Client: A lone tyrosine stands out in this mostly helical site. What protein is it in?

Consultant: A MarR family winged helix-turn-helix transcriptional regulator from Scopulibacillus. The structures and outcomes we discuss are all computed, and none is measured.

Client: Here is the target: MDIRKQINVEVTGSQSHLLQILEHYGPLKMSEVADHLQISLGGATSLVDRLHKINLVERLRSDEDRRVVKVALTDKGLKYLLDLREATNDVLKHYYKKLTPEELIEFERLCRKLFE

And the starting nanobody, numbered sequentially: QVQLVESGGGLVQAGGSLRLSCAASGRTSIIGIMGWFRQAQGKEREFVATILWSSGTTYYTNSVKGRFTISRDDATNTVYLQMNSLKPEDTAIYYCAADRGRPFFPGLLPEDYNYWGQGTQVTVSS

Modelled complex:
């Protein structure tokens, strides 16, 4: 069994959501992570610990106030998100290639309408 | 954060070729998709071509398929648009665009892109 595949399979939706939040907002305090995910501070700490163990996030201390610790993406974490996007789109490209460009544009407009 | 600079526009006769370039600078590590859009006088900005950065998967609007080719150079963070068999209908300001990308969205709409160049004029005379 490939341990790398098993680790990737075990990255949950909540863990993936945390990585996306960090990508969008940049470094966040643990309380901000908990607020964005709508979970307890202990739950956020647990998720961060799991991602830290596989080097997808890191903890940063402020030079101005070393009591402040923020969670940030590592380069590996960012690459994981970009690879996940590519894998998703690669699965979907076979369906997208069945559509004319005009149909695909309209499909994207409809998807934006549904998910906004 | 990310700056895009287009080049290669100009005046060309129908049937001719141009190659547009778009160099990205700044926080280029966040780029997951890049594309070309165009805006003719009095019209809305329309999709021309997009490329998914990691896979190289491309999409083209129907009117340019077979004539235009989008490509990338990872080393220079540059995307190109090779434009062959140009027609007067291709006359427009061409804009380079970049974004981190989103699942399920192939990047065919201007709203998919947060970073834009200033544009380069392409004029095709008959």
């Amino acid at each position: 069994m490939d341990i790398r595949k098993q680790i990737n399979v075990e990255v949950t939706g909540s863990q993936s959501h945390l990585l996306q939040i960090l990508e969008h907002y940049g470094p966040l305090k643990m309380s901000e992570v908990a607020d964005h995910l709508q979970i307890s501070l202990g739950g956020a700490t647990s998720l961060v610990d799991r991602l830290h163990k596989i080097n997808l996030v890191e903890r940063l201390r402020s030079d101005e106030d070393r009591r402040v610790v923020k969670v940030a993406l590592t380069d590996k974490g960012l690459k994981y998100l970009l690879d996940l996007r590519e894998a998703t789109n690669d699965v979907l490209k076979h369906y997208y290639k069945k559509l004319t460009p005009e149909e695909l544009i309209e499909f994207e407009r409809l998807c934006r309408k549904l998910f906004e | 954060q990310v700056q895009l600079v287009e080049s290669g526009g100009g005046l060309v006769q129908a049937g001719g070729s141009l190659r547009l370039s778009c160099a990205a600078s700044g926080r280029t590590s966040i780029i997951g998709i890049m594309g070309w859009f165009r805006q003719a006088q009095g019209k809305e900005r329309e999709f021309v071509a997009t490329i998914l950065w990691s896979s190289g998967t491309t999409y083209y609007t129907n009117s340019v398929k077979g004539r235009f080719t989008i490509s990338r150079d990872d080393a220079t963070n540059t995307v190109y648009l090779q434009m062959n068999s140009l027609k007067p209908e291709d006359t427009a300001i061409y804009y380079c665009a970049a974004d981190r990308g989103r699942p399920f969205f192939p990047g065919l709409l201007p709203e998919d892109y947060n970073y834009w160049g200033q544009g380069t004029q392409v004029t095709v005379s008959s």

Consultant: We call the best design so far the template. Mutations are in the nanobody, and the residues they touch are the target's unless I say otherwise.

Client: The first step is S54->Y and T57->M in CDR2, with F104->L in CDR3. S54 rests on E86, T57 grazes K93, and F104 contacts T88, N89, L92 and Y96. True or false: affinity rises.

Consultant: False; predicted affinity falls. No reliable pose emerges, so contacts cannot explain it.

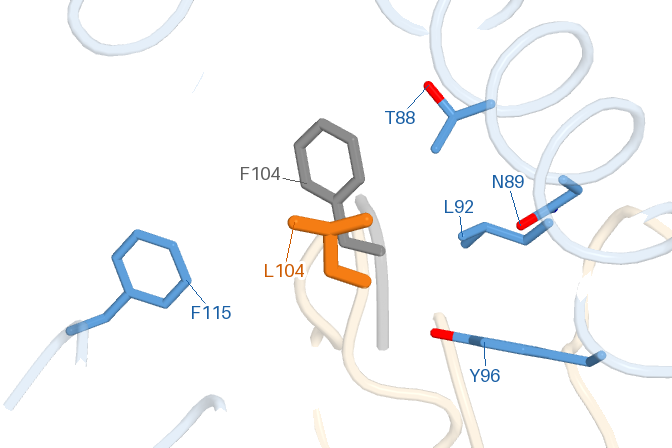
F104->L near target N89, L92 and Y96, with the old side chain gray, the new orange and the target blue. Only one of the repeated predictions is pictured each time, with dashes for its possible hydrogen bonds; a bond that most other predictions lack is treated as absent in the text.

Client: Next come S29->F in CDR1, which brushes L78 and L82, and F105->M in CDR3, which lies against E108, C111 and R112. Is affinity gained or lost?

Consultant: Gained, as predicted, and this becomes the template. M105 keeps those neighbours and adds a backbone hydrogen bond to N89, while F29 finds no lasting contact. Flexible methionine may settle in more easily, though neither mutation is isolated.

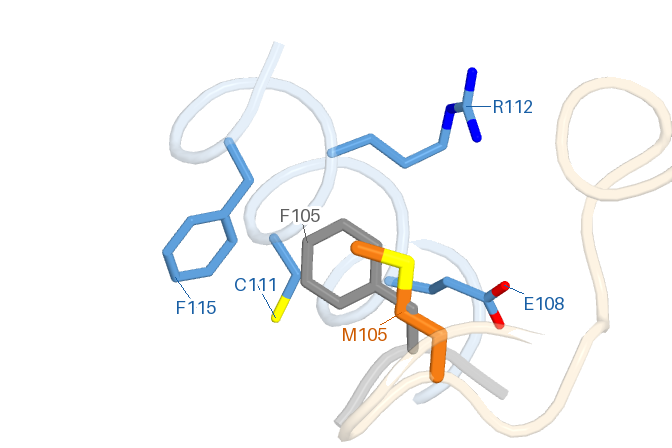
F105->M beside target E108, C111 and R112.

Client: Now S54->K, T58->W and L108->F. S54 hydrogen-bonds to E86, T58 has a backbone bond to K97, and CDR3's L108 sits on L104 and I105. Better or worse binding?

Consultant: Worse, in the model. K54 forms a salt bridge with D83 but approaches the positive K79, and W58 loses the K97 bond. F108 keeps its partners, yet nanobody Y59 and P106 leave target L104, perhaps displaced by the added bulk.

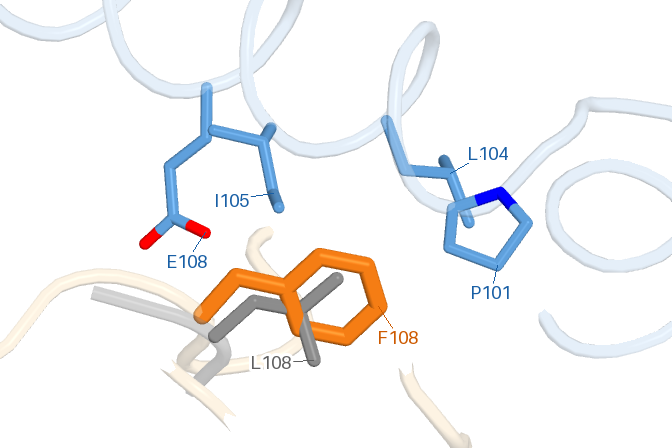
L108->F by target L104 and I105.

Client: Does pairing F104->L with P106->L favour binding? F104 lies on T88 and L92, and P106 on Y96 and target L104.

Consultant: It is predicted to disfavour it strongly, leaving no trustworthy pose. Changing both may unsettle CDR3.

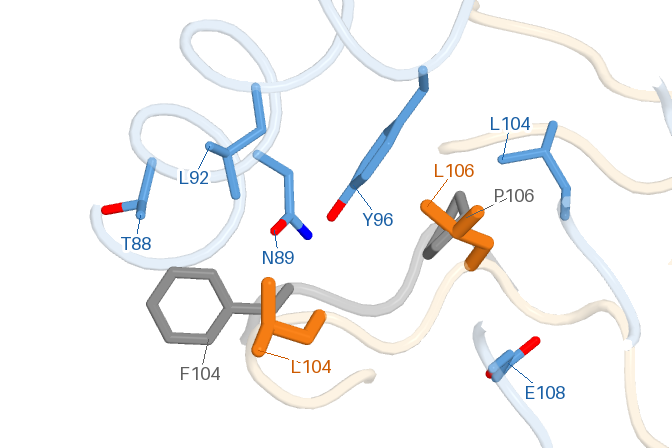
F104->L and P106->L around target L92, Y96 and L104.

Client: Take P106->L with W53->R, where CDR2's W53 has a backbone bond to E86. True or false: binding strengthens.

Consultant: False; modelled affinity drops. L106 keeps proline's partners, but R53 hardly reaches E86, and nanobody T58 and Y59 let go of K97. CDR2 seems to shift.

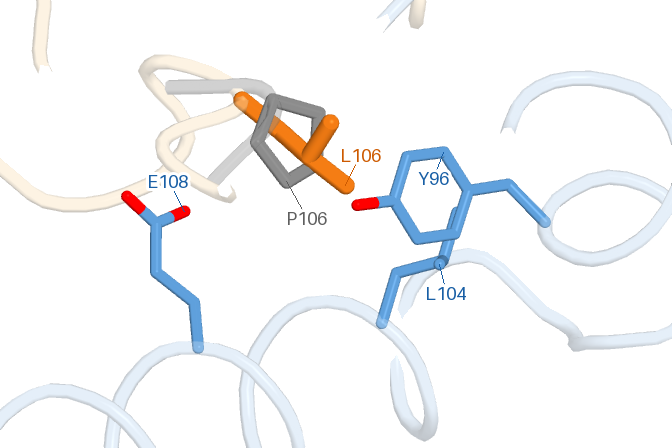
P106->L against target Y96 and L104.

Client: What about S54->Q, at the E86 hydrogen bond, with D112->E? CDR3's D112 pairs with R112 but sits near the negative E108. Gain or loss?

Consultant: Neither; predicted affinity is conserved, and the template stays. Q54 merely rests on E86, while E112 retains both the salt bridge and the likely repulsion, as befits an unchanged charge.

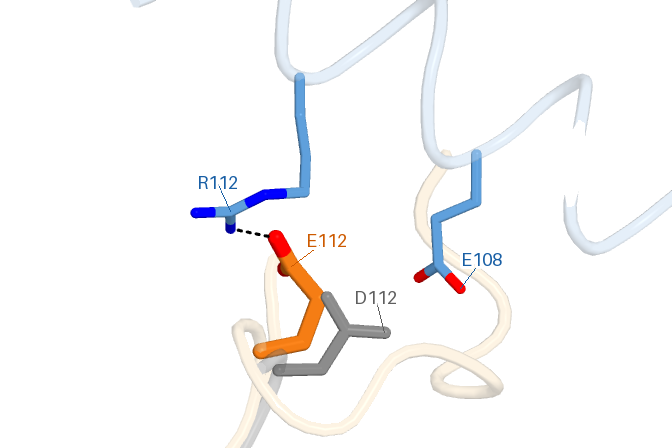
D112->E with target E108 and R112.

Client: Would S55->K with L108->F bind better or worse? CDR2's S55 touches E86 and D90, and L108 covers L104 and I105.

Consultant: Far worse, by prediction, with no dependable pose. Lysine looks suited to those acids, but charge alone doesn't guarantee a fit.

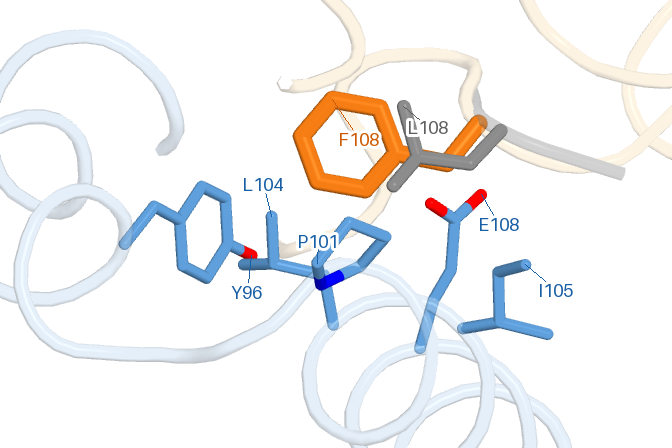
L108->F among target P101, L104 and I105.

Client: Does W53->R with D112->L help or hinder? W53 bonds to E86 through the backbone, and D112 lies between E108 and R112.

Consultant: It helps computed binding, and both mutations enter the template. R53 keeps the E86 bond and pairs with D83, despite nearby K79. L112 gives up the R112 salt bridge and rests on E108, plausibly relieving repulsion. Since R53 also appeared in a losing variant, its company seems to matter.

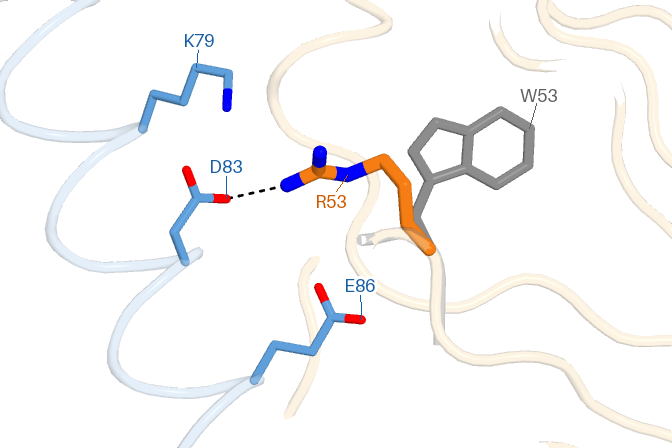
W53->R facing target K79, D83 and E86.

Client: Then Y59->F and L108->Y. CDR2's Y59 contacts Y96, K97 and L104, and L108 contacts P101, L104 and I105. True or false: affinity improves.

Consultant: False; predicted affinity falls sharply. F59 slides toward K93, leaving K97 and L104, and Y108 loses P101. Framework F47 also leaves I105. A ring at 108 may be too large for this patch.

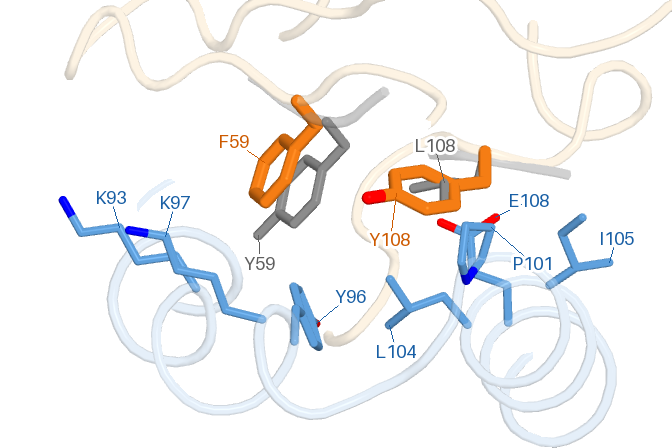
L108->Y and Y59->F near target Y96, K97, L104 and I105.

Client: In CDR3, P103->T alters a contact with R85, and L112->Y one with E108. Do they gain or lose affinity?

Consultant: They lose it, in the model. T103 moves to T88, and Y112 hydrogen-bonds to the backbone of E108 and R112. Nanobody F47, L52 and L108 each shed a contact, which may outweigh the new bonds.

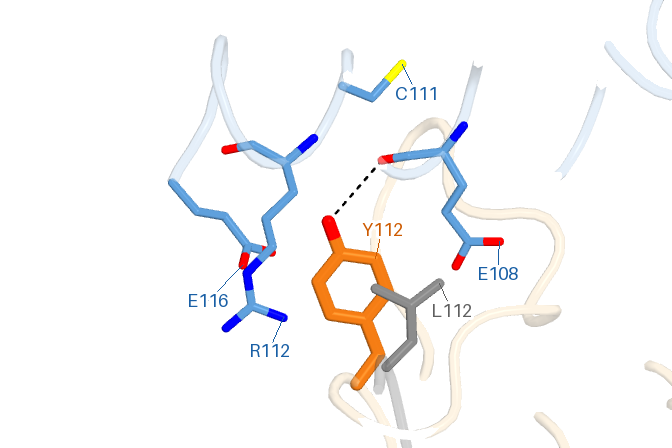
L112->Y beside target E108 and R112.

Client: Consider L52->Y, G107->I and L108->R. CDR2's L52 leans on E86, G107 has a backbone bond to E108, and L108 covers its nonpolar patch. Better or worse?

Consultant: Predicted to be much worse, without a credible pose. Isoleucine could crowd the backbone's approach to E108, and arginine puts charge on a greasy surface, but the cause stays uncertain.

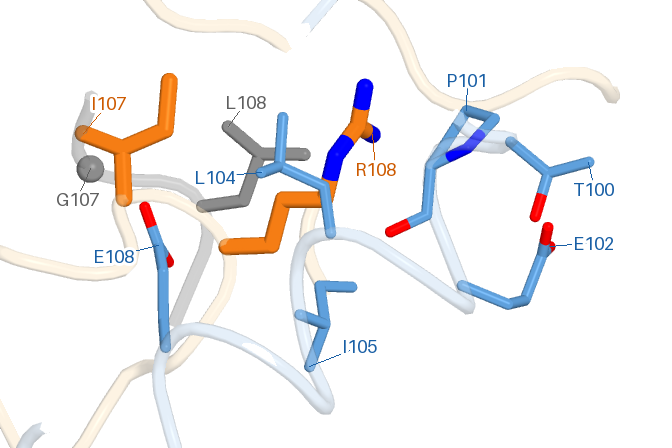
L108->R and G107->I, overlaid on the earlier pose, near target L104, I105 and E108.

Client: Do S54->R, F104->L and M105->P favour binding? S54 bonds to E86, F104 has backbone bonds to N89 and Y96, and M105 touches E108 and C111.

Consultant: They heavily disfavour it, as computed. R54 only rests on E86, L104 loses both backbone bonds, and P105 trades C111 for F107. Proline, which restricts the backbone and lacks an amide hydrogen, may distort the loop here.

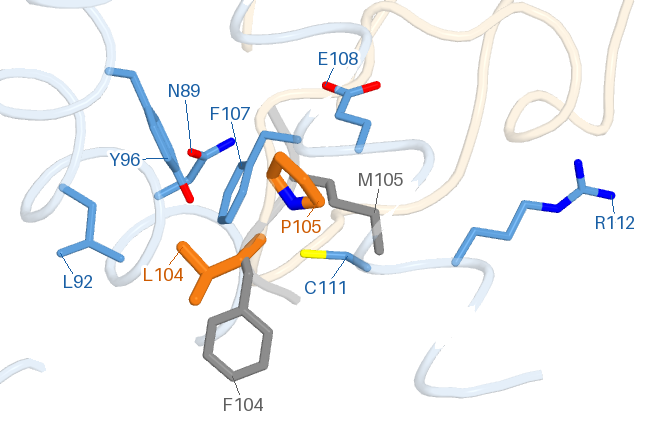
M105->P and F104->L among target N89, Y96, F107 and C111.

Client: Now G101->P, F104->L and P106->Q, all in CDR3. G101 skims R85, F104 meets N89, L92 and Y96, and P106 meets Y96, L104 and E108. True or false: affinity goes up.

Consultant: True in the prediction, and all three join the template. Nanobody P101 nestles against L82, R85 and E86, with a backbone bond to R85. Its L104 keeps the N89 and Y96 bonds and reaches F115, while Q106 gains a backbone bond to E108. Proline may both fill space and steady the loop.

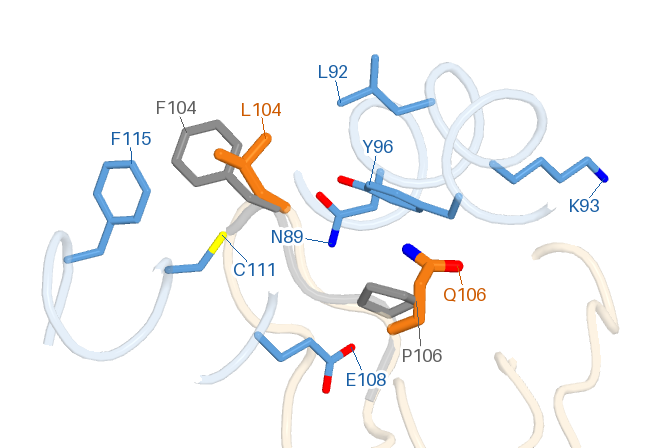
F104->L and P106->Q near target N89, Y96, E108 and F115.

Client: Suppose L104->F and Q106->P, at those same contacts, come with S54->N, where serine now just rests on E86. Is affinity gained or lost?

Consultant: Neither; modelled affinity holds, so the template stands. F104 keeps the backbone bonds and regains L92, P106 returns to target L104, and N54 hydrogen-bonds to D83 and E86. This suggests nanobody P101 drove the previous gain, though N54 could mask a loss.

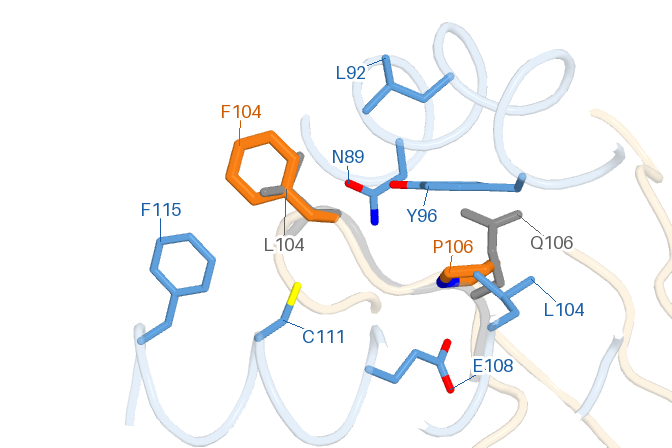
L104->F and Q106->P around target L92, Y96, L104 and F115.

Client: How would G32->S, Y59->V and L108->N bind? CDR1's G32 grazes E86, Y59 lies on K97 and L104, and L108 spans P101, L104, I105 and E108.

Consultant: Far worse than the template, by prediction, and no pose is convincing. Shrinking Y59 and making 108 polar could strip the cover from target L104.

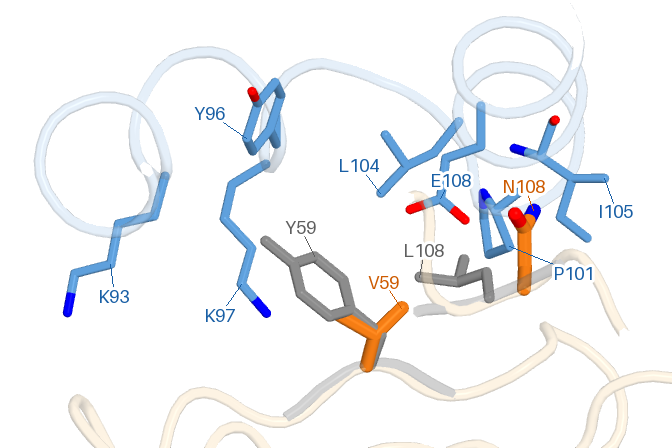
L108->N and Y59->V, overlaid on the earlier pose, by target K97, L104 and I105.

Client: Does S55->D with Y59->I favour binding? S55 hydrogen-bonds to D90, and Y59 touches K97 and L104.

Consultant: It seems neutral in the model, and the template is unchanged. D55 pairs with K93 but sits near the negative D90, effects that may cancel. I59 leaves K97 yet holds L104, so an aromatic ring appears dispensable there.

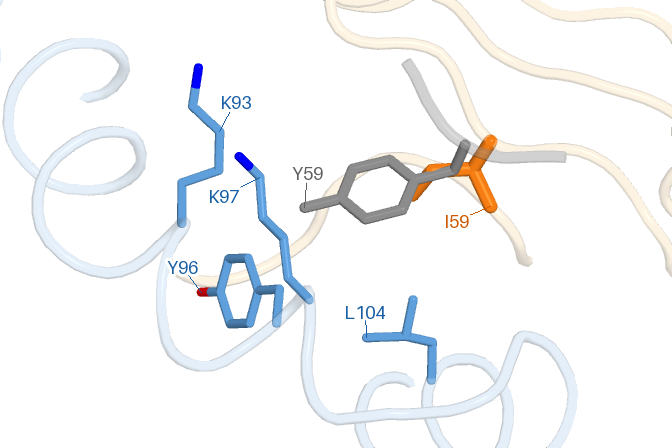
Y59->I near target K97 and L104.

Client: Take S55->L, G107->A and L109->Y. S55 bonds to D90, G107 and L109 have backbone bonds to E108, and L109 also leans on R109. True or false: affinity increases.

Consultant: False; predicted affinity drops steeply, with no reliable pose. Even alanine may crowd position 107, but the other mutations could be responsible.

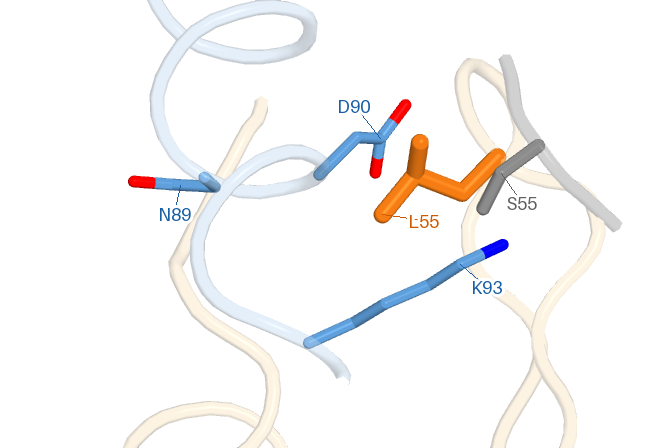
S55->L, overlaid on the earlier pose, near target N89, D90 and K93.

Client: Which design is best overall?

Consultant: The one carrying S29->F, W53->R, G101->P, F104->L, F105->M, P106->Q and D112->L. It is predicted to bind far better than the start, with a confident interface in which F29 now lies on D75, L78 and K79.

Its sequence is: QVQLVESGGGLVQAGGSLRLSCAASGRTFIIGIMGWFRQAQGKEREFVATILRSSGTTYYTNSVKGRFTISRDDATNTVYLQMNSLKPEDTAIYYCAADRPRPLMQGLLPELYNYWGQGTQVTVSS

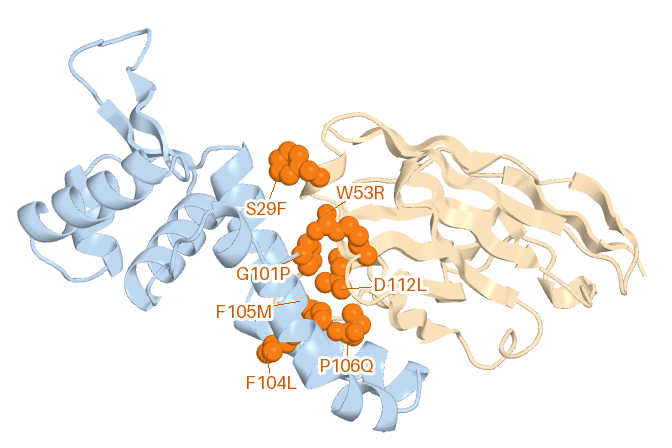
The final complex, with the target pale blue, the binder pale orange and the changed side chains as orange spheres.

Client: So what does this target want from a binder?

Consultant: The predictions favor a CDR3 whose backbone hydrogen-bonds to target R85, N89, Y96 and E108. On the nanobody, that goes with proline at 101, leucine or phenylalanine at 104, methionine at 105, and glutamine or proline at 106. They also favor leucine at 108 and tyrosine or isoleucine at 59 over the target's nonpolar L104 patch. Arginine at 53, facing target D83 and E86, does well together with leucine at 112.

They argue against proline at nanobody 105, leucine at 106, and replacing G107 or L108. Every such variant fares worse, though each carries other mutations too. An extra salt bridge or hydrogen bond does not appear to pay for contacts lost elsewhere.